A lysine on one helix of the target, a bacterial CdiA-CT RNase A domain-containing protein, touches both chains of the starting antibody Fv.

Target sequence: MKIWGHAIRGHVGKINAQLLARFEADPKIRASSTFTDMKTADWAIGNGVAANQDKISAFMAGSDTRIILNYESSTNIGRVIYKGQTKSIDSNKVVIVIDKDPLMPNGYRIQTAYPR

Starting design: VH: DVQLQESGPSLVKPSQTLSLTCSVTGDSITSDSWSWIRKFPGNRLEYMGYVRSNGSTVYNPSLKSRISITRDTSKNQYYLDLNSVTTEDTATYYCANAPLDYWGQGTLVTVSA VL: DIVLTQSPATLSVTPGNSVSLSCRASQSIGANLHWYQQKSHESPRLLIKYTSTRMSGIPSRFRGRGRGTRFRLSINSVETEDFGMYFCQQVGPRLDTFGGGTKLEIK

Computed backbone of the complex, before any changes:
Amino acid sequence: MKIWGHAIRGHVGKINAQLLARFEADPKIRASSTFTDMKTADWAIGNGVAANQDKISAFMAGSDTRIILNYESSTNIGRVIYKGQTKSIDSNKVVIVIDKDPLMPNGYRIQTAYPR
Amino acid sequence: DVQLQESGPSLVKPSQTLSLTCSVTGDSITSDSWSWIRKFPGNRLEYMGYVRSNGSTVYNPSLKSRISITRDTSKNQYYLDLNSVTTEDTATYYCANAPLDYWGQGTLVTVSA
Amino acid sequence: DIVLTQSPATLSVTPGNSVSLSCRASQSIGANLHWYQQKSHESPRLLIKYTSTRMSGIPSRFRGRGRGTRFRLSINSVETEDFGMYFCQQVGPRLDTFGGGTKLEIK
């Protein structure tokens, strides 16, 4: 089951024109990014969660309702365009935003994830 | 919920092209990547490849000269073509999304004279 | 190429007892290991992603552990519905490989 597919759809498989259009749609963002495809996104998020299990365990035991995790992959997993630029840069860095969610089997959900 | 269903011939002659269709319901095929997997007699599974939301493909190198995965977004279907088959291509063929979260029911294809 | 070796090939168990299935990788794969169940005449069912993350709807008696080259799937208090084939899968960003399977059968 694709647990986070809907939450990350805007960050998967986008071409540069789509990435650039996000700056006009949301003037507040500083970067626009995409995972290469859904398989790569699933792999990047899964490895990011696995690499951050200690932080997630501490988060679940604490009172915060959101944690932001970083993961650096051994290979590129997507592309980023920074505001003011027109060309993308390959990225191996992933941001994963996790919210507590008692309805989920593990007690949390992936709120969003994207390359940085 | 997403559902996938394979269709196509159950018997193909050696040297012909094996052609299968996967019909997807419950999601647009442009929102994910879509794969073909096969299970040989004796329970060996092989990840054959997938097609991305933009139409580009990733193929298993062992099949690269023979495999084609394509799609028709208006029918919400994607396809497997495997050229120049031999009896060693006899297997149960499954469609699935590329991360393999959900699978079709599988269809047995026998390659026999 | 990464080779996954599952052992034992067949595991016989009386319902109510617990079992552990083994998957060994020919080289380190980090946590990139999934587990599938396949019953007769059904498609594979994803149980566990990335070594230990149980999928929605999978009973808590299924637990995964491991890292690197050695992985295990534990089933506590096996139920009659659990009998069938179990496959491990090495997952990558592009393509995957599978183990040869373990058949879990009634003793």
């Amino acid at each position: 089951m694709k647990i986070w597919g809907h939450a990350i759809r805007g960050h998967v498989g986008k071409i540069n024109a789509q990435l650039l259009a996000r700056f006009e749609a949301d003037p507040k963002i500083r970067a626009s990014s995409t995972f290469t495809d859904m398989k790569t996104a699933d792999w990047a998020i899964g490895n990011g969660v696995a690499a951050n299990q200690d932080k997630i365990s501490a988060f679940m035991a604490g009172s915060d309702t959101r944690i932001i995790l970083n993961y650096e992959s051994s290979t590129n997993i997507g592309r980023v365009i920074y505001k003011g630029q027109t060309k993308s840069i390959d990225s191996n860095k992933v941001v994963i935003v996790i919210d507590k969610d008692p309805l989920m089997p593990n007690g949390y959900r992936i709120q969003t994830a994207y390359p940085r | 919920d997403v559902q996938l269903q394979e269709s196509g011939p159950s018997l193909v002659k050696p040297s012909q092209t094996l052609s299968l269709t996967c019909s997807v319901t419950g999601d647009s095929i442009t929102s994910d990547s879509w794969s073909w997997i096969r299970k040989f007699p004796g329970n060996r599974l092989e990840y054959m490849g997938y097609v991305r939301s933009n139409g580009s493909t990733v193929y298993n190198p062992s099949l690269k000269s023979r495999i084609s995965i394509t799609r028709d977004t208006s029918k919400n279907q994607y396809y497997l073509d495997l050229n120049s088959v031999t009896t060693e291509d006899t297997a149960t063929y499954y469609c699935a999304n590329a991360p393999l979260d959900y699978w079709g029911q599988g269809t047995l294809v026998t390659v026999s004279a | 190429d990464i080779v996954l070796t599952q052992s034992p090939a067949t595991l016989s168990v009386t319902p109510g007892n617990s079992v552990s299935l083994s998957c060994r990788a020919s080289q380190s794969i980090g946590a990139n290991l999934h587990w599938y169940q396949q019953k007769s005449h059904e498609s594979p069912r994803l149980l566990i992603k990335y070594t230990s993350t149980r999928m929605s709807g999978i009973p808590s008696r299924f637990r995964g552990r491991g890292r690197g080259t050695r992985f295990r799937l534990s089933i506590n208090s096996v139920e009659t519905e659990d009998f069938g084939m179990y496959f491990c899968q090495q997952v990558g960003p592009r393509l995957d490989t599978f183990g040869g399977g373990t058949k879990l059968e009634i003793k």

Residues are numbered sequentially along each chain, with antibody positions marked heavy or light. Every structure and binding change here is computed by a model, not measured.

Problem: Does heavy Y50R damage the interface?

Solution: Yes, predicted binding suffers greatly, and no reliable pose emerges. The CDR-H2 tyrosine hydrogen-bonds to target D37 and packs against it and target K39. Arginine could pair with the aspartate, but loses the ring and may repel the lysine.

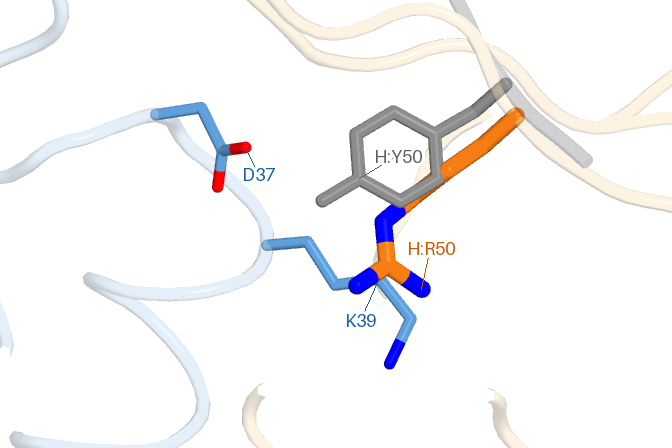
Heavy Y50R overlaid on the earlier pose near target D37 and K39, with the old side chain gray, the new orange and the target blue. Dashes in these pictures mark polar contacts in a single prediction; the text goes by what most predictions agree on, which may be fewer bonds.

Problem: Does heavy D101E affect binding?

Solution: Apparently not, in the prediction. This CDR-H3 position loses its packing on target K2 and still holds a negative charge near target D42. The working design is unchanged.

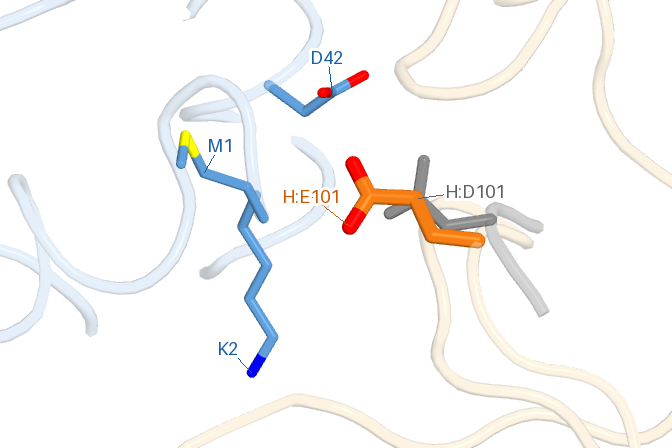
Heavy D101E beside target M1, K2 and D42.

Problem: Assess whether heavy S33A + light Y50R + light D96E damages binding.

Solution: It does; predicted binding falls sharply, leaving no dependable pose. Heavy S33 only grazes the target, but light Y50 hydrogen-bonds to target D42 and W43, and light D96 forms a salt bridge with target K39. The loss cannot be pinned on one mutation.

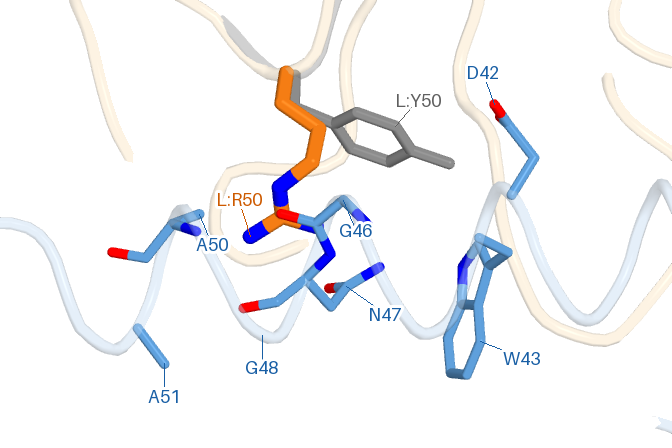
Light Y50R overlaid on the earlier pose near target D42, W43, G46 and N47.

Problem: What does heavy S33D do to the bound state?

Solution: The modelled complex is stabilised. Where serine brushes target D37 and M38, this CDR-H1 aspartate packs on M38 and hydrogen-bonds to its backbone. That seems to outweigh a like charge near target D37 and lost contacts with target K39 and T40. This becomes the working design.

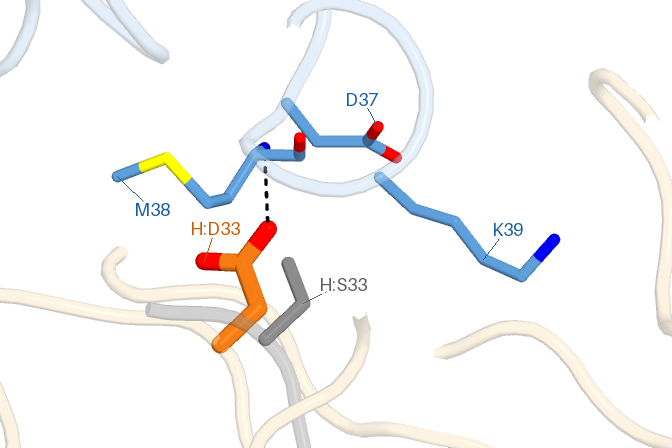
Heavy S33D beside target D37, M38 and K39.

Problem: How does heavy R52G fare against the working design?

Solution: It is predicted to fare worse and is dropped. The CDR-H2 arginine packs on target D37 and forms a salt bridge with it; glycine does neither. The positive charge may also offset the acidic heavy D33 nearby.

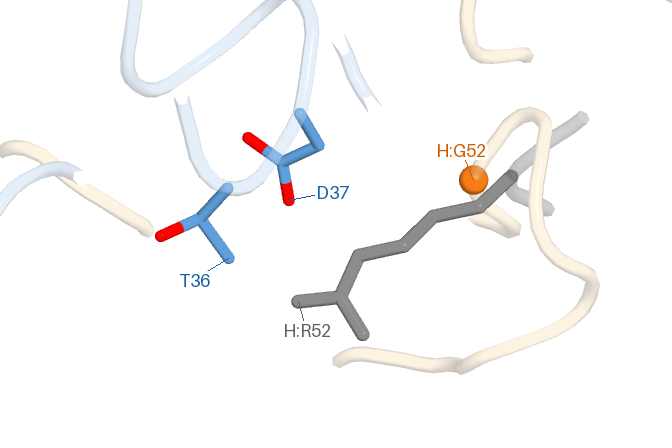
Heavy R52G beside target T36 and D37.

Problem: Does light P93L harm the interface?

Solution: Yes, expected binding drops steeply, and the pose becomes uncertain. Proline rests against target W43, and its rigidity may shape CDR-L3 in a way leucine cannot.

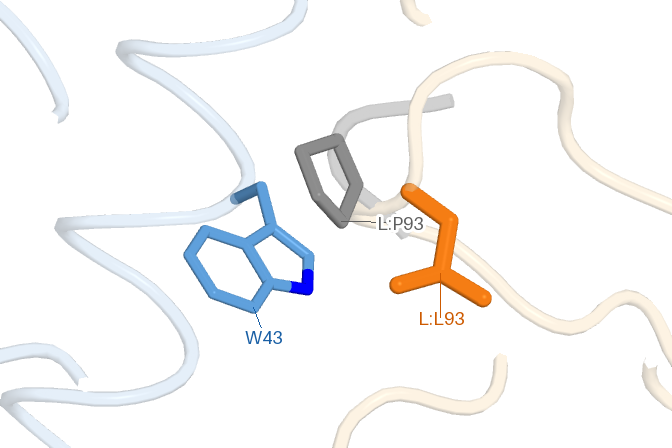
Light P93L overlaid on the earlier pose near target W43.

Problem: Does heavy D101Y + light L33V + light T53L change binding?

Solution: It seems to: predicted binding improves. Heavy Y101 replaces the charge near target D42 with a hydrogen bond and packs on target I3. In CDR-L2, light L53 reaches target W4, whereas threonine only skims target N106. Light position 33 makes no lasting contact either way. Charge relief and nonpolar packing plausibly help, although light K49 loses its salt bridge to target D42. All three mutations are carried forward, with none individually credited.

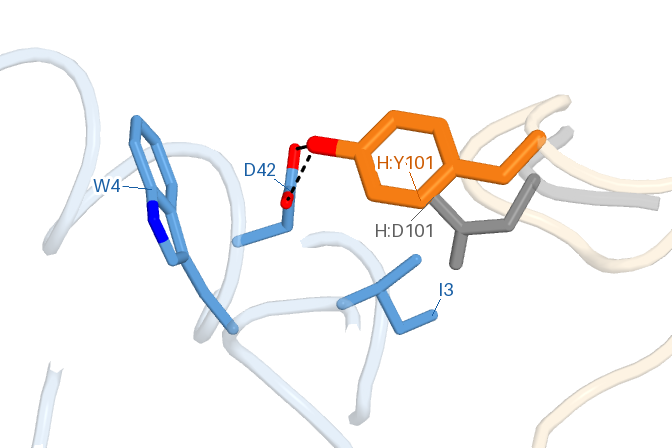
Heavy D101Y beside target I3, W4 and D42.

Problem: Assess whether heavy S31D hurts binding.

Solution: It doesn't; predicted binding is stable. The CDR-H1 aspartate keeps serine's packing on target R9 and adds a salt bridge. Heavy D27 already pairs with that arginine, so a second partner may add little. Serine stays.

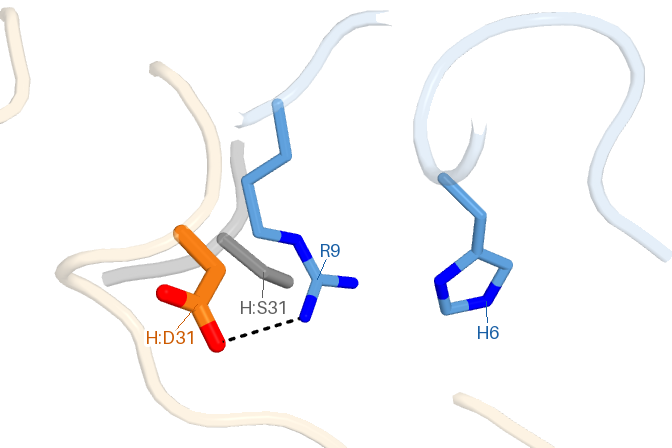
Heavy S31D beside target H6 and R9.

Problem: How does heavy A98Q + heavy P99H + light L95N affect the bound state?

Solution: Its computed stability is essentially unaltered. In CDR-H3, heavy Q98 adds target M38 to its K39 contact, and heavy H99 adds target I3 to its D42 contact. Light position 95 still just grazes target K39. Light K49 regains its salt bridge, but heavy Y101 lets go of target D42 and heavy Y47 of target K39, so gains and losses may cancel. None of the three is kept.

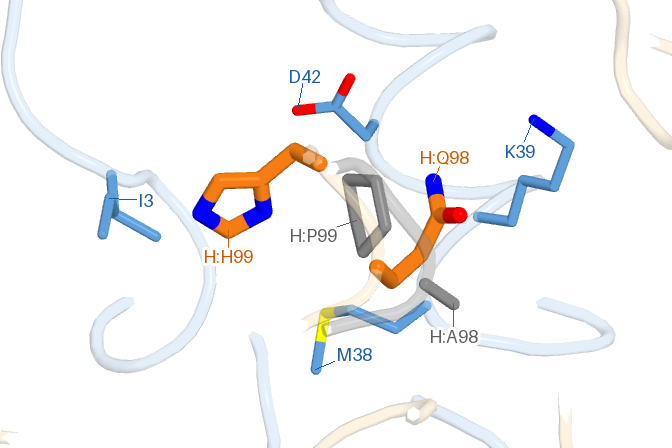
Heavy P99H and A98Q beside target I3, M38, K39 and D42.

Problem: How does heavy P99V compare with the working design?

Solution: It fares better in the prediction and is adopted. Proline packs on target D42, while valine covers target M38 too. Light K49 recovers its salt bridge to target D42 as heavy Y101 leaves that residue. The previous design makes a similar exchange without benefit, so a compact nonpolar fit against the methionine may be what helps.

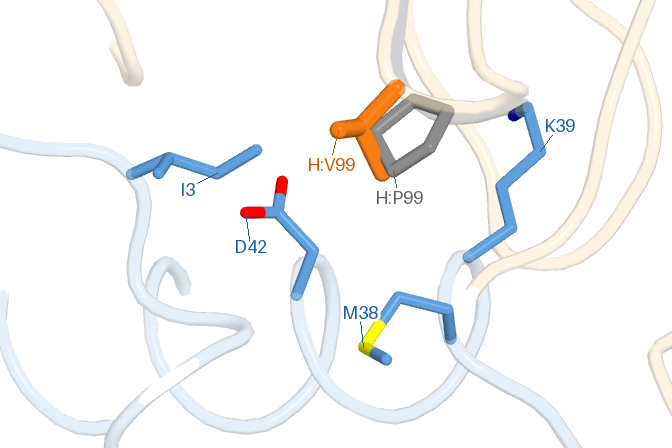
Heavy P99V beside target I3, M38, K39 and D42.

Problem: Does light S56T damage the interface?

Solution: No, binding is expected to hold. This CDR-L2 position keeps its backbone hydrogen bond with target M1 and adds a bond to the target K2 backbone, without evident benefit. Serine is retained.

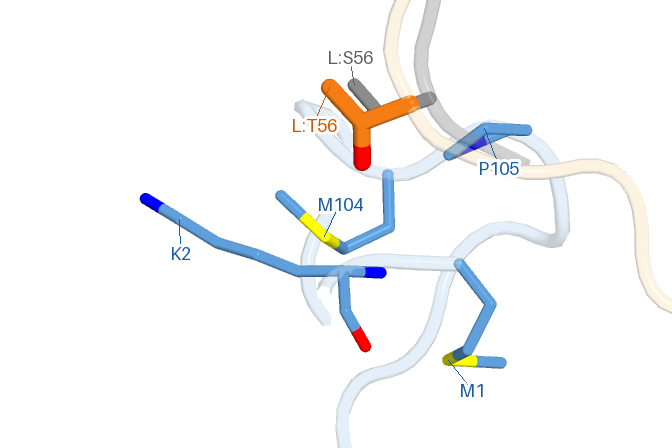
Light S56T beside target M1, K2 and P105.

Problem: Does light Y50R alone affect binding?

Solution: It seems to: modelled binding weakens. The CDR-L2 tyrosine packs on target W4, D42, W43 and G46, hydrogen-bonding to D42 and the W43 backbone. Arginine keeps only target G46 and adds a bond to target N47, apparently a poor trade. Tyrosine stays.

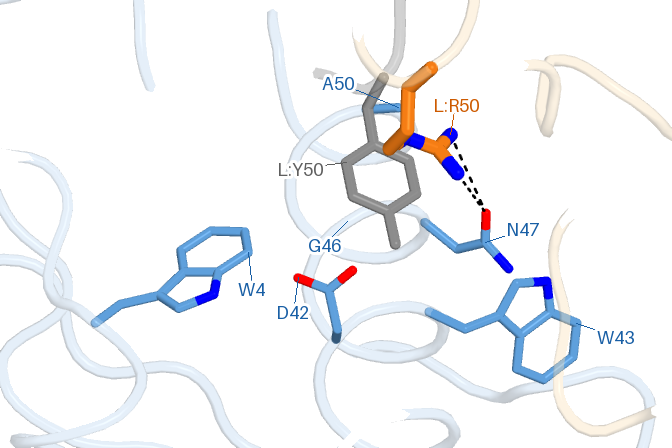
Light Y50R beside target W4, D42, W43, G46 and N47.

Problem: Assess whether heavy D27P + light R54G + light M55V damages binding.

Solution: It doesn't; computed binding is steady. Heavy P27 gives up the salt bridge to target R9, and light V55 only brushes target M1, where methionine packs. Light G54 loses the packing on target P105, but its backbone still bonds to target M1 and now also to N106. These side chains may matter little, or the effects may offset. The set is not adopted.

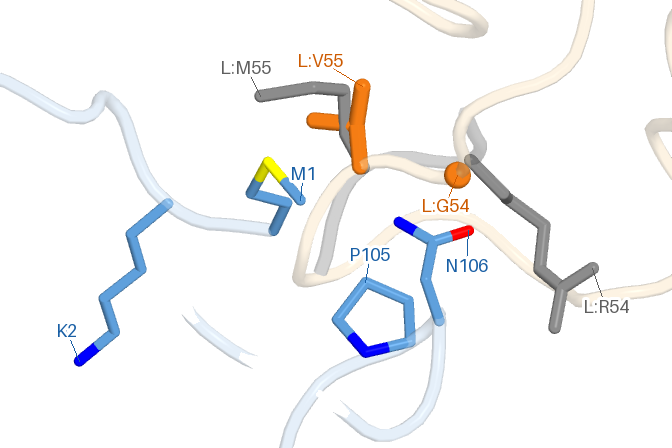
Light R54G and M55V beside target M1, K2, P105 and N106.

Problem: What is the impact of light Y50W on the bound state?

Solution: The modelled complex is destabilised, so tyrosine remains. Tryptophan packs on the same target residues but loses the hydrogen bonds to D42 and W43. As with arginine, light L53 also parts from target W4 and V49. The site seems to need tyrosine's hydroxyl and size as well as a ring.

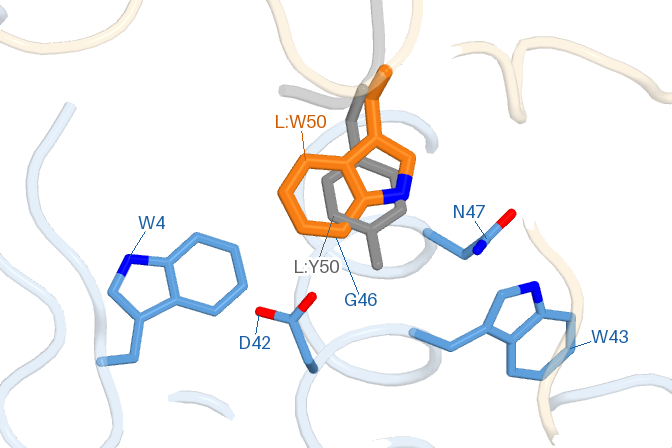
Light Y50W beside target W4, D42, W43 and G46.

Problem: How does heavy Y50K + light L53W + light P93N fare against the working design?

Solution: It is predicted to do worse and is discarded. Heavy K50 forms a salt bridge with target D37 but loses tyrosine's packing on D37 and K39. Light W53 keeps target W4 and swaps V49 for N106 and Y108. Light N93 still packs on target W43 and bonds to target T75. Weakened contact around target K39 may be responsible, though no mutation is isolated.

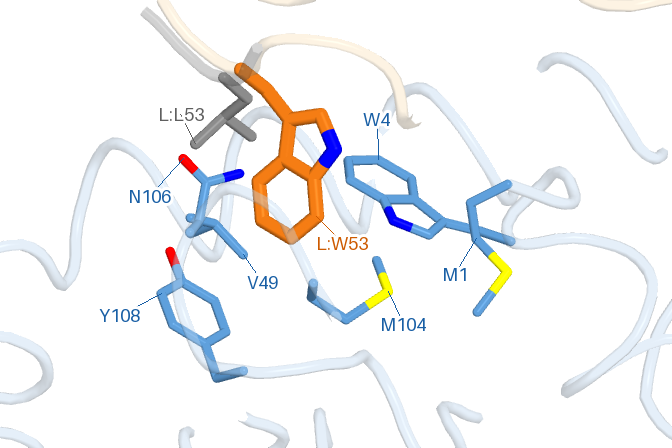
Light L53W beside target W4, V49, N106 and Y108.

Problem: Does light R94L harm the interface?

Solution: No, predicted binding holds. This CDR-L3 position loses its backbone hydrogen bond to target K39 and now merely grazes it. The contacts do not explain why that costs so little. Arginine stays.

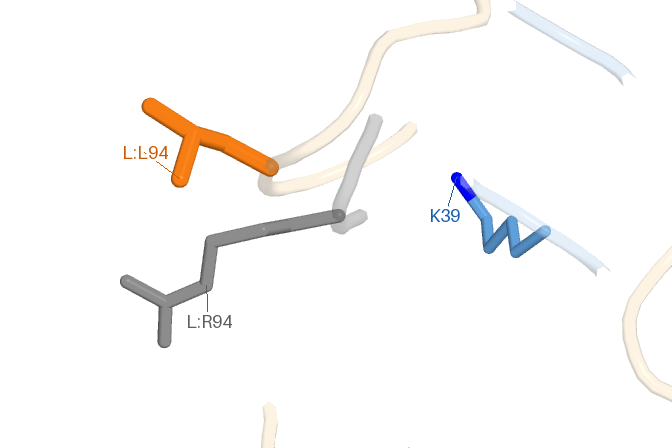
Light R94L beside target K39.

The best design carries heavy S33D + heavy P99V + heavy D101Y + light L33V + light T53L. It is predicted to bind far better than the start, with a confidently modelled interface.

Final design: VH: DVQLQESGPSLVKPSQTLSLTCSVTGDSITSDDWSWIRKFPGNRLEYMGYVRSNGSTVYNPSLKSRISITRDTSKNQYYLDLNSVTTEDTATYYCANAVLYYWGQGTLVTVSA VL: DIVLTQSPATLSVTPGNSVSLSCRASQSIGANVHWYQQKSHESPRLLIKYTSLRMSGIPSRFRGRGRGTRFRLSINSVETEDFGMYFCQQVGPRLDTFGGGTKLEIK

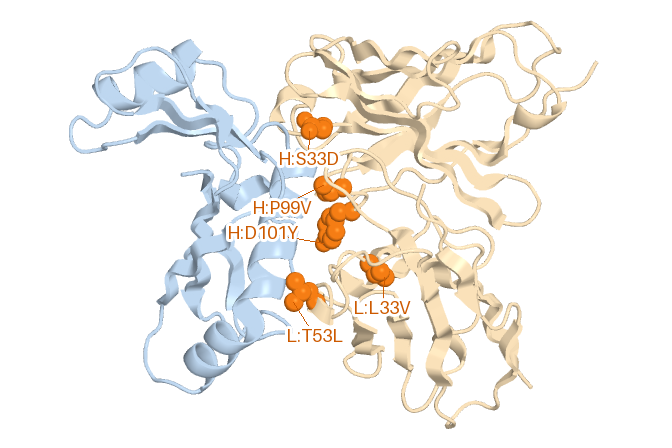
The final complex, with the target pale blue, the binder pale orange and side chains that differ from the start as orange spheres.

The predictions favor a binder built around target D37 to W43. At target D37 and K39, that means tyrosine at heavy 50 and arginine at heavy 52, with light D96 pairing with the lysine. Target M38 suits aspartate at heavy 33 for its backbone and valine at heavy 99 for packing. Target D42 and W43 suit tyrosine at light 50 and proline at light 93. Tyrosine at heavy 101 and leucine at light 53, supported only as part of a group, cover target I3 and W4.

The predictions argue against basic residues at either position 50, tryptophan at light 50, leucine at light 93 and glycine at heavy 52. Extra polar bonds to target R9 or K2 bring no clear predicted gain.